# Substitutions in a minibinder against a thioredoxin family protein

The target is a thioredoxin family protein from Gammaproteobacteria.

Target sequence: MSCALLALTLAASPAAGADDELLRALPAYATAFDTGRDPQADLVAARAGAAAAGHRVLVMVGGDWCVWCFLLDRHLKMDPEAARLFYGGFEVLRVYYGDDNTNQDFLARFPEFHLFPHFFVVDSAGSVLASIDADVIIGDARYDTALIRELVHQWGPASR

Starting binder sequence: NYDGFKDFTDDEIDVVVDLLFSLYKENPKIFKAPSVLISSKKNYSSLIEEMVKFVEENKLDKLSDEELKEKKEEFKKIVKEKKKQ

The two are predicted to dock like this:
């Protein structure tokens, strides 16, 4: 009798395994800012992925120099629910911006922005639906999973 | 709120500073960001700007882990003092 209860409690912990599988399945453009990638080609791929999932693309502009980009990645690593929301609710595309590559040919088509990271919501047809500062998902001193949930609820699904 | 860390409690400052020093240990380059990054981060960038100054002024790249822990506590005090001004 006690073995069945132990098996049930162990089975209730597979959420970490599901998060690991989600993260392993992510395309390369979703998890790293890479100055050598072609963001135009990546957006084509991201739009296709968003269409298949019934979601929108979340374009995230930043770089490996970006402290609040790094803080987001740590938050997603430390909070599996936040990771499920962020990567499971959007097709995420990271676009590098920095001194060595401003990606201006790609970024010139988007509204101006001044803080990093910056987000654009793009539908699967390529229309820019929103321009969002990172502070929308930052609480008093750190990223906030409830605010991430609100962002995903508002913008993630392709149909409302 | 655009005053950087003015609205942080002392406990929140402790948590954020611990996090910034952990990030510094993992990837020190994130605190040598281009001036564009520094100038573009209005309301929560004040703490990061102070951290960038502190890293350079105190030569944190030349410190042992033990010395870095001491500097972390020193930086917490600096931030809390500036918050009250």
């Amino acid at each position: 009798m006690s073995c069945a209860l132990l098996a049930l409690t162990l089975a209730a912990s597979p959420a970490a395994g599901a998060d690991d599988e989600l993260l392993r399945a992510l395309p390369a453009y979703a998890t790293a800012f890479d100055t050598g990638r072609d963001p135009q080609a990546d957006l084509v791929a991201a739009r296709a992925g968003a269409a298949a999932a019934g979601h929108r693309v979340l374009v995230m502009v930043g770089g490996d120099w970006c402290v609040w980009c790094f803080l987001l990645d740590r938050h997603l690593k430390m909070d599996p629910e936040a990771a499920r929301l962020f990567y499971g609710g959007f097709e995420v595309l990271r676009v590098y911006y920095g001194d060595d590559n401003t990606n201006q040919d790609f970024l010139a088509r988007f509204p101006e922005f001044h803080l990093f990271p910056h987000f654009f919501v793009v539908d699967s047809a390529g229309s820019v639906l929103a321009s969002i500062d990172a502070d929308v998902i930052i609480g008093d001193a750190r990223y906030d999973t409830a605010l991430i949930r609100e962002l995903v609820h508002q913008w993630g699904p392709a149909s409302r | 709120n655009y005053d950087g860390f003015k609205d942080f409690t002392d406990d929140e400052i402790d948590v954020v500073v611990d996090l910034l020093f952990s990030l510094y240990k993992e990837n020190p380059k994130i605190f040598k960001a281009p001036s564009v990054l520094i100038s573009s981060k209005k309301n929560y960038s004040s703490l990061i700007e102070e951290m960038v100054k502190f890293v350079e002024e105190n030569k944190l790249d030349k410190l042992s882990d033990e010395e870095l822990k001491e500097k972390k506590e020193e930086f917490k005090k600096i931030v809390k003092e500036k918050k009250k001004q």

All structures and effects described here come from computation, and none has been measured in the laboratory.

## The binder's first helix and its surroundings

The first design substitutes Leu23Phe in the binder's first helix and is predicted to impair binding. Neither it nor the starting binder can be placed reliably on the target, so contacts cannot explain the difference. The starting sequence remains the baseline, the best design so far, on which the next is built.

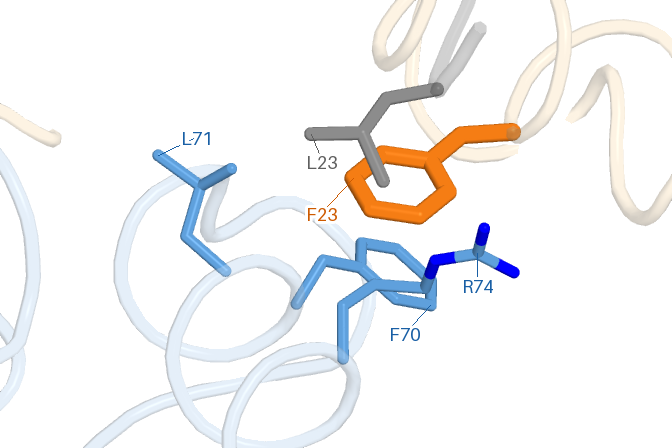
Leu23Phe, with the old side chain in gray, the new one in orange, and target residues Phe70, Leu71 and Arg74 in blue. Throughout, dashed lines are the polar contacts of just the one model drawn; the discussion ignores those that don't recur across predictions.

Combining Leu19Phe in the first helix, Lys41His in a loop and Ile48Leu in the third helix leaves predicted binding essentially unchanged. The binder's placement is still uncertain, the individual effects cannot be separated, and none of the three is kept.

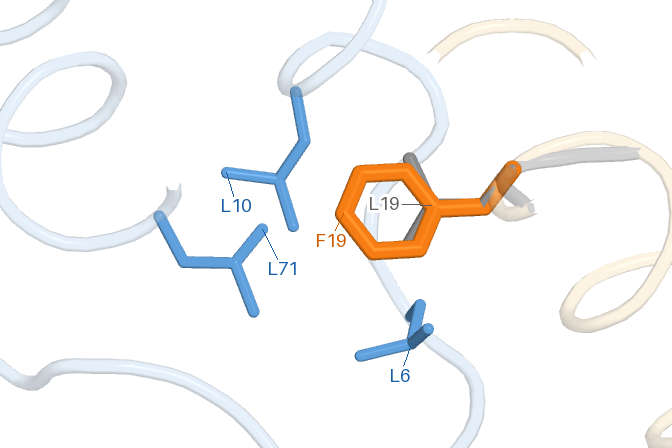
Leu19Phe with target residues Leu6, Leu10 and Leu71, the old binder superimposed on the new pose.

Glu12Gln, in the first helix, is predicted to improve binding and becomes part of the baseline. The binder now adopts a defined position, with Gln12 grazing the target's loop residues Asp140 and Ala141. Glutamine is about the size of glutamate but uncharged, so relief of repulsion from Asp140 is a plausible cause.

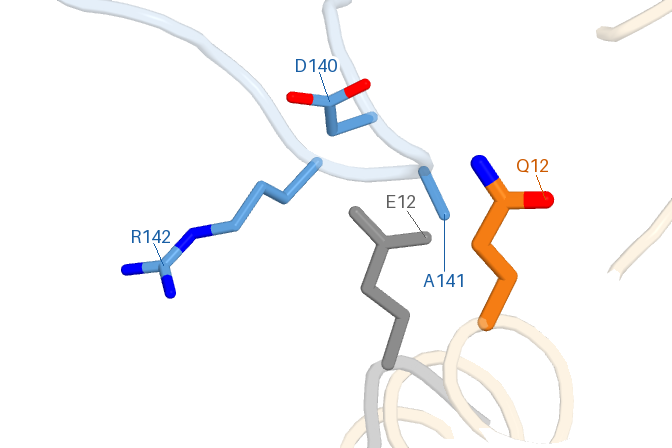
Glu12Gln with target residues Asp140, Ala141 and Arg142.

## The target helix from Val67 to Arg74

Leu20Tyr, also in the binder's first helix, is predicted to impair binding severely. Leu20 only brushes the target's Val67, yet with tyrosine the binder has no dependable placement. The site may lack room for a rigid ring or a partner for its hydroxyl group, and the baseline keeps leucine.

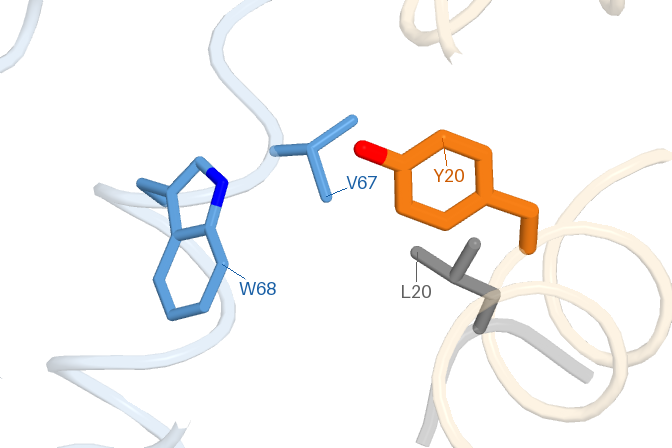
Leu20Tyr with the target's Val67 and Trp68.

One helical turn along, Leu23Ile impairs predicted binding and is discarded. Leu23 rests against a hydrophobic patch formed by the target's Val67, Phe70 and Leu71, whereas the isoleucine design cannot be positioned with confidence. Since these side chains are isomers, shape is the likely cause: isoleucine branches closer to the backbone and is less suited to a helix.

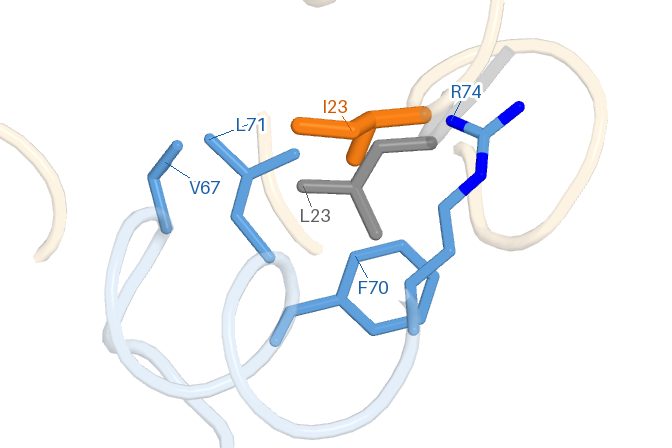
Leu23Ile with target residues Val67, Phe70, Leu71 and Arg74.

For Leu23Met, the prediction is a large impairment of binding. Leucine's packing against the same patch again gives way to an ill-defined complex, perhaps because the longer, more flexible methionine fits poorly. Hydrophobic character alone appears insufficient here, and the baseline stands.

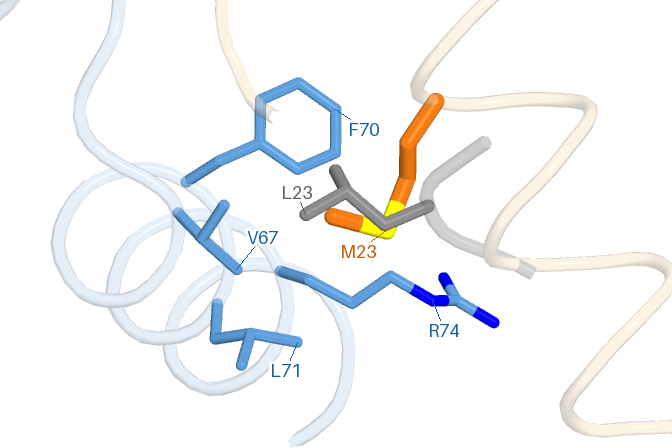
Leu23Met with the target's Val67, Phe70, Leu71 and Arg74.

Glu26Trp, at the end of the first helix, is predicted to impair binding greatly and is not retained. Glu26 forms a salt bridge with the target's Arg74, which a bulky, neutral indole cannot reproduce. Losing that charge pair may be why the binder no longer settles in a clear position.

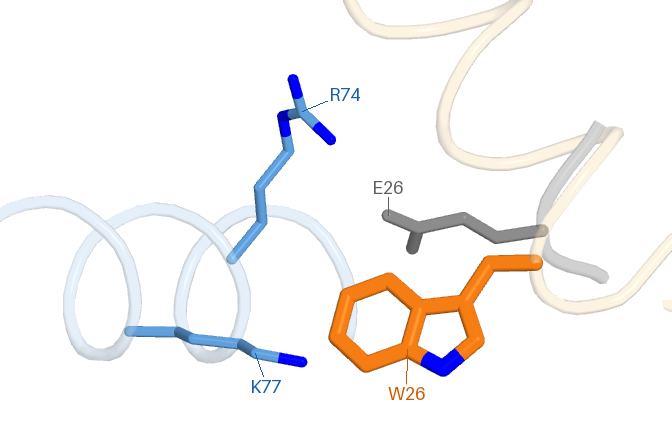
Glu26Trp with target residues Arg74 and Lys77.

A design joining Glu26Leu to the loop substitutions Lys41Ala and Tyr44Glu is predicted to impair binding. In the baseline, Glu26 pairs with the target's Arg74, Lys41 lightly touches its Phe116, and Tyr44 lies against its Trp68 and Ala141. The new design lacks both the acid at position 26 and the ring at position 44, and its placement is unreliable. No single substitution can be blamed, and all are dropped.

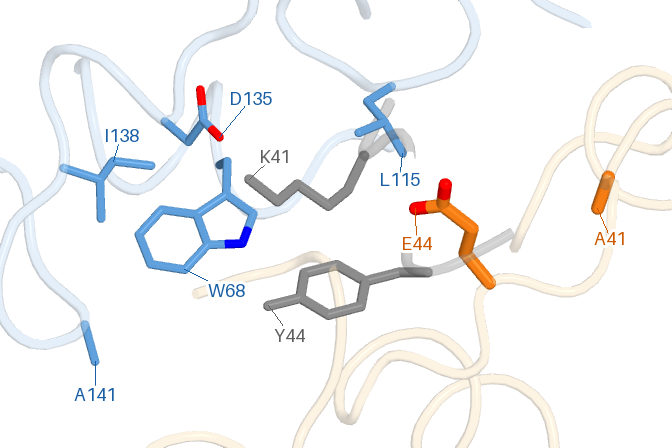
Tyr44Glu and Lys41Ala with target residues Trp68, Leu115, Asp135, Ile138 and Ala141.

In the third helix, Ile48Trp is expected to impair binding. Ile48 sits against the target's Val67, while the tryptophan design yields no trustworthy arrangement. The large ring may crowd a site suited to a smaller aliphatic group, so isoleucine stays.

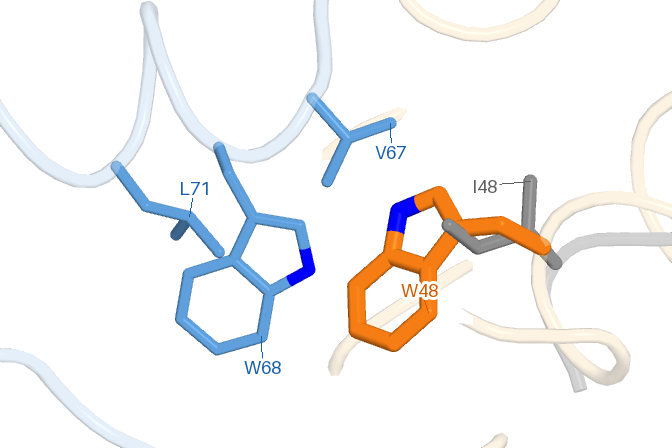
Ile48Trp with the target's Val67, Trp68 and Leu71.

## The binder's loops

Ile30Val, in the loop after the first helix, is predicted to improve binding and is carried forward. Valine meets the same target residues as isoleucine: Trp65, Val67 and Phe70. The binder shifts, however, so that its Gln12, Val16 and Leu19 gain packing against the target's Asp140, Trp68 and Arg142, respectively. Trimming one carbon from the loop seems to let the first helix seat more closely.

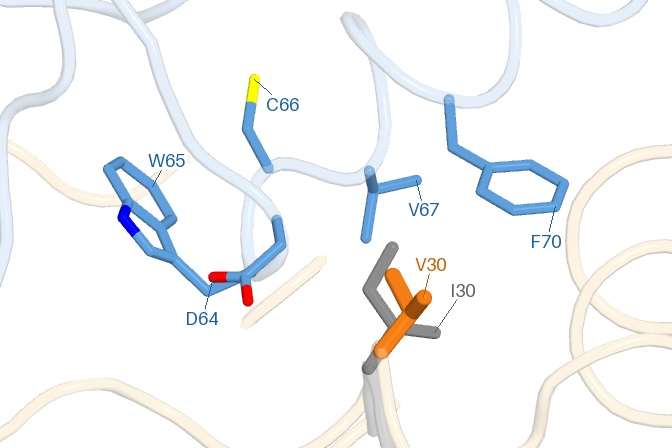
Ile30Val with target residues Asp64, Trp65, Cys66, Val67 and Phe70.

Near the amino terminus, Tyr2Phe impairs predicted binding, leaving the baseline as it is. Tyr2 leans on the target's Leu115, whereas phenylalanine makes no persistent contact. The hydroxyl group may help hold the ring against the target.

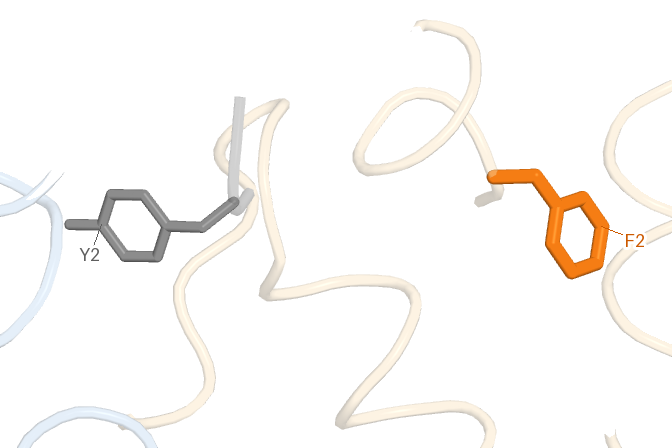
Tyr2Phe, with the old binder superimposed on the new pose and no target residue near enough to draw.

With the loop substitution Ala33Pro, binding is predicted to improve, and this design becomes the baseline. The contacts do not explain the gain: neither residue consistently touches the target, and the binder's Leu19 loses its packing against the target's Arg142. Proline restricts the backbone and may stiffen the loop leading into the second helix.

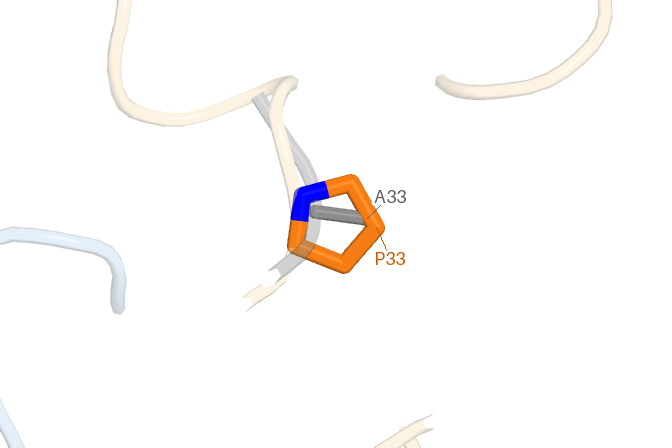
Ala33Pro, with no target residue close enough to be shown.

## The middle of the first helix

Leu19Gln is predicted to improve binding and is adopted. Leu19 only skims the target's Arg74, Ala141 and Arg142, but Gln19 packs against its Leu71 and hydrogen-bonds to the backbone of Ala141. The binder's Ser22 also gains a hydrogen bond from its backbone to Arg74. An amide probably suits this partly polar site because it can bond at its tip while its stem supplies packing.

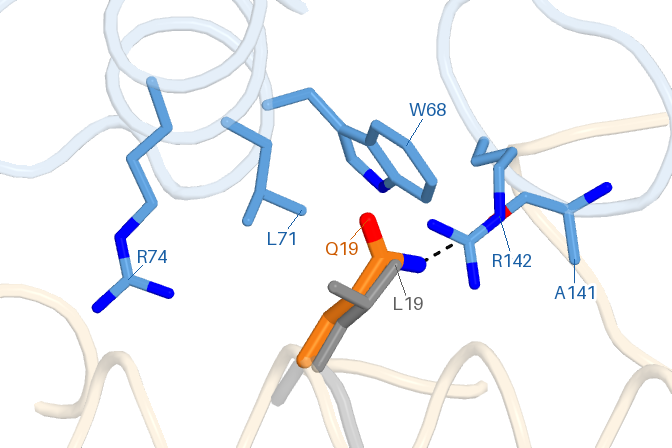
Leu19Gln with target residues Trp68, Leu71, Arg74, Ala141 and Arg142.

Leu20Met makes no appreciable difference to predicted binding, so the baseline is unchanged. Leucine's marginal contact with the target's Val67 disappears, and methionine forms no lasting replacement. Position 20 appears to contribute little directly, tolerating a flexible chain where it does not tolerate tyrosine.

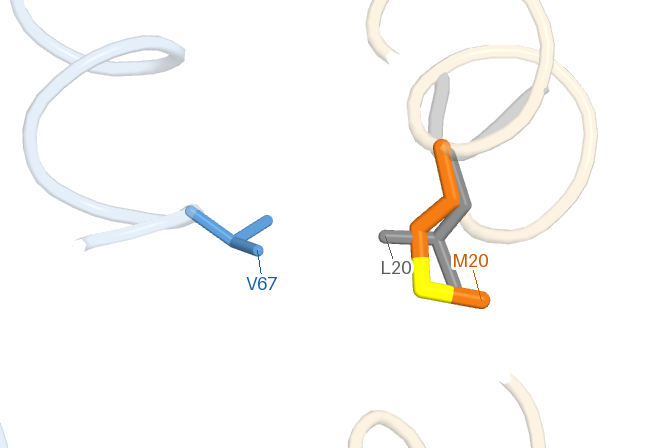
Leu20Met with the target's Val67.

Together, Tyr2Phe, Leu20Met and Leu23Ala are predicted to improve binding, and all three enter the baseline. Phe2 gives up the packing that Tyr2 by now makes with the target's Trp68, Leu115, Ala134, Asp135 and Ile138, and Met20 has no stable contact. Ala23 retains the target's Phe70 but loses Val67 and Leu71. In return, the binder's Glu26 and Asn27 now pack against Phe70, and its Gln19 against Arg142.

A small residue at position 23 may let the helix approach more closely, which would be consistent with phenylalanine, isoleucine and methionine bringing no benefit there. Leu23Ala is not tested alone, however, so the gain belongs to the combination, even though one partner is unfavorable and the other neutral in earlier designs.

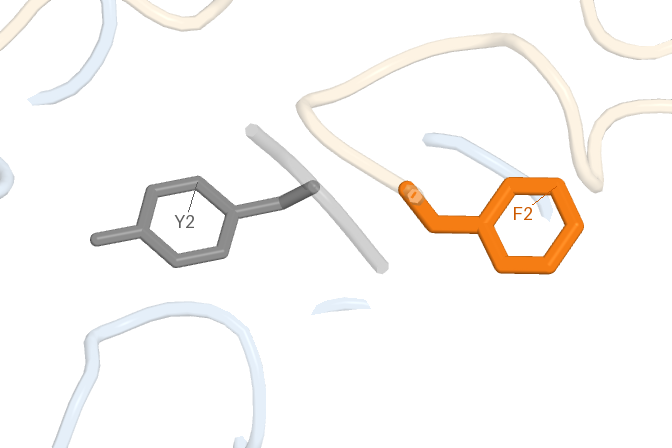
Tyr2Phe in the combined design, with the old binder overlaid on the new pose and no target residue within drawing range.

## The interface as a whole

The best design carries Tyr2Phe, Glu12Gln, Leu19Gln, Leu20Met, Leu23Ala, Ile30Val and Ala33Pro. It is predicted to bind far better than the starting binder, through a confidently modelled interface.

Final binder sequence: NFDGFKDFTDDQIDVVVDQMFSAYKENPKVFKPPSVLISSKKNYSSLIEEMVKFVEENKLDKLSDEELKEKKEEFKKIVKEKKKQ

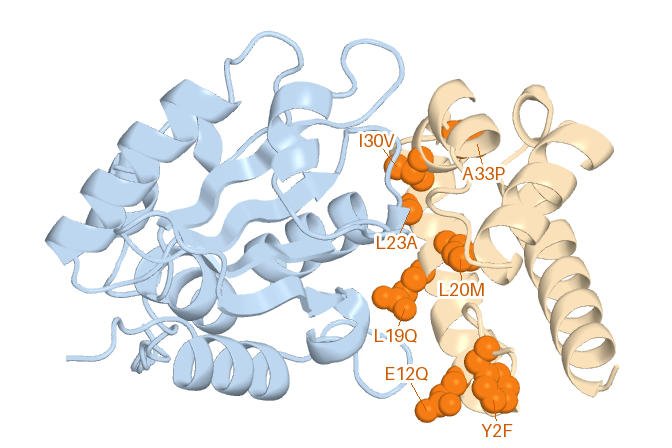
The final complex, with the target in pale blue, the binder in pale orange and the side chains that differ from the start as orange spheres.

The predictions favor a binder that covers the target's hydrophobic Trp65, Val67, Trp68 and Phe70 largely with compact nonpolar side chains: Val16, Ala23, Val30 and Ile48, joined by Phe31. A second surface, whose residues are not varied here, places the binder's Val36, Leu37, Ser40 and Lys42 against the target's Tyr97, with backbone hydrogen bonds from Ser35 and Val36 to the target's Asp99.

Around the hydrophobic patch, the predictions favor matched polar groups: a neutral amide at position 12 to hydrogen-bond with the target's Asp140, another at 19 to reach the backbone of Ala141, and an acid at 26 to pair with Arg74. The binder's Lys29 adds a salt bridge to the target's Asp64, and proline is preferred at 33 despite making no steady contact.

They disfavor an acid at position 12, tyrosine at 20, tryptophan at 26 or 48, and phenylalanine, isoleucine or methionine at 23. Phenylalanine at 2 is unfavorable alone, and the support for it, as for methionine at 20 and alanine at 23, comes only from the three together.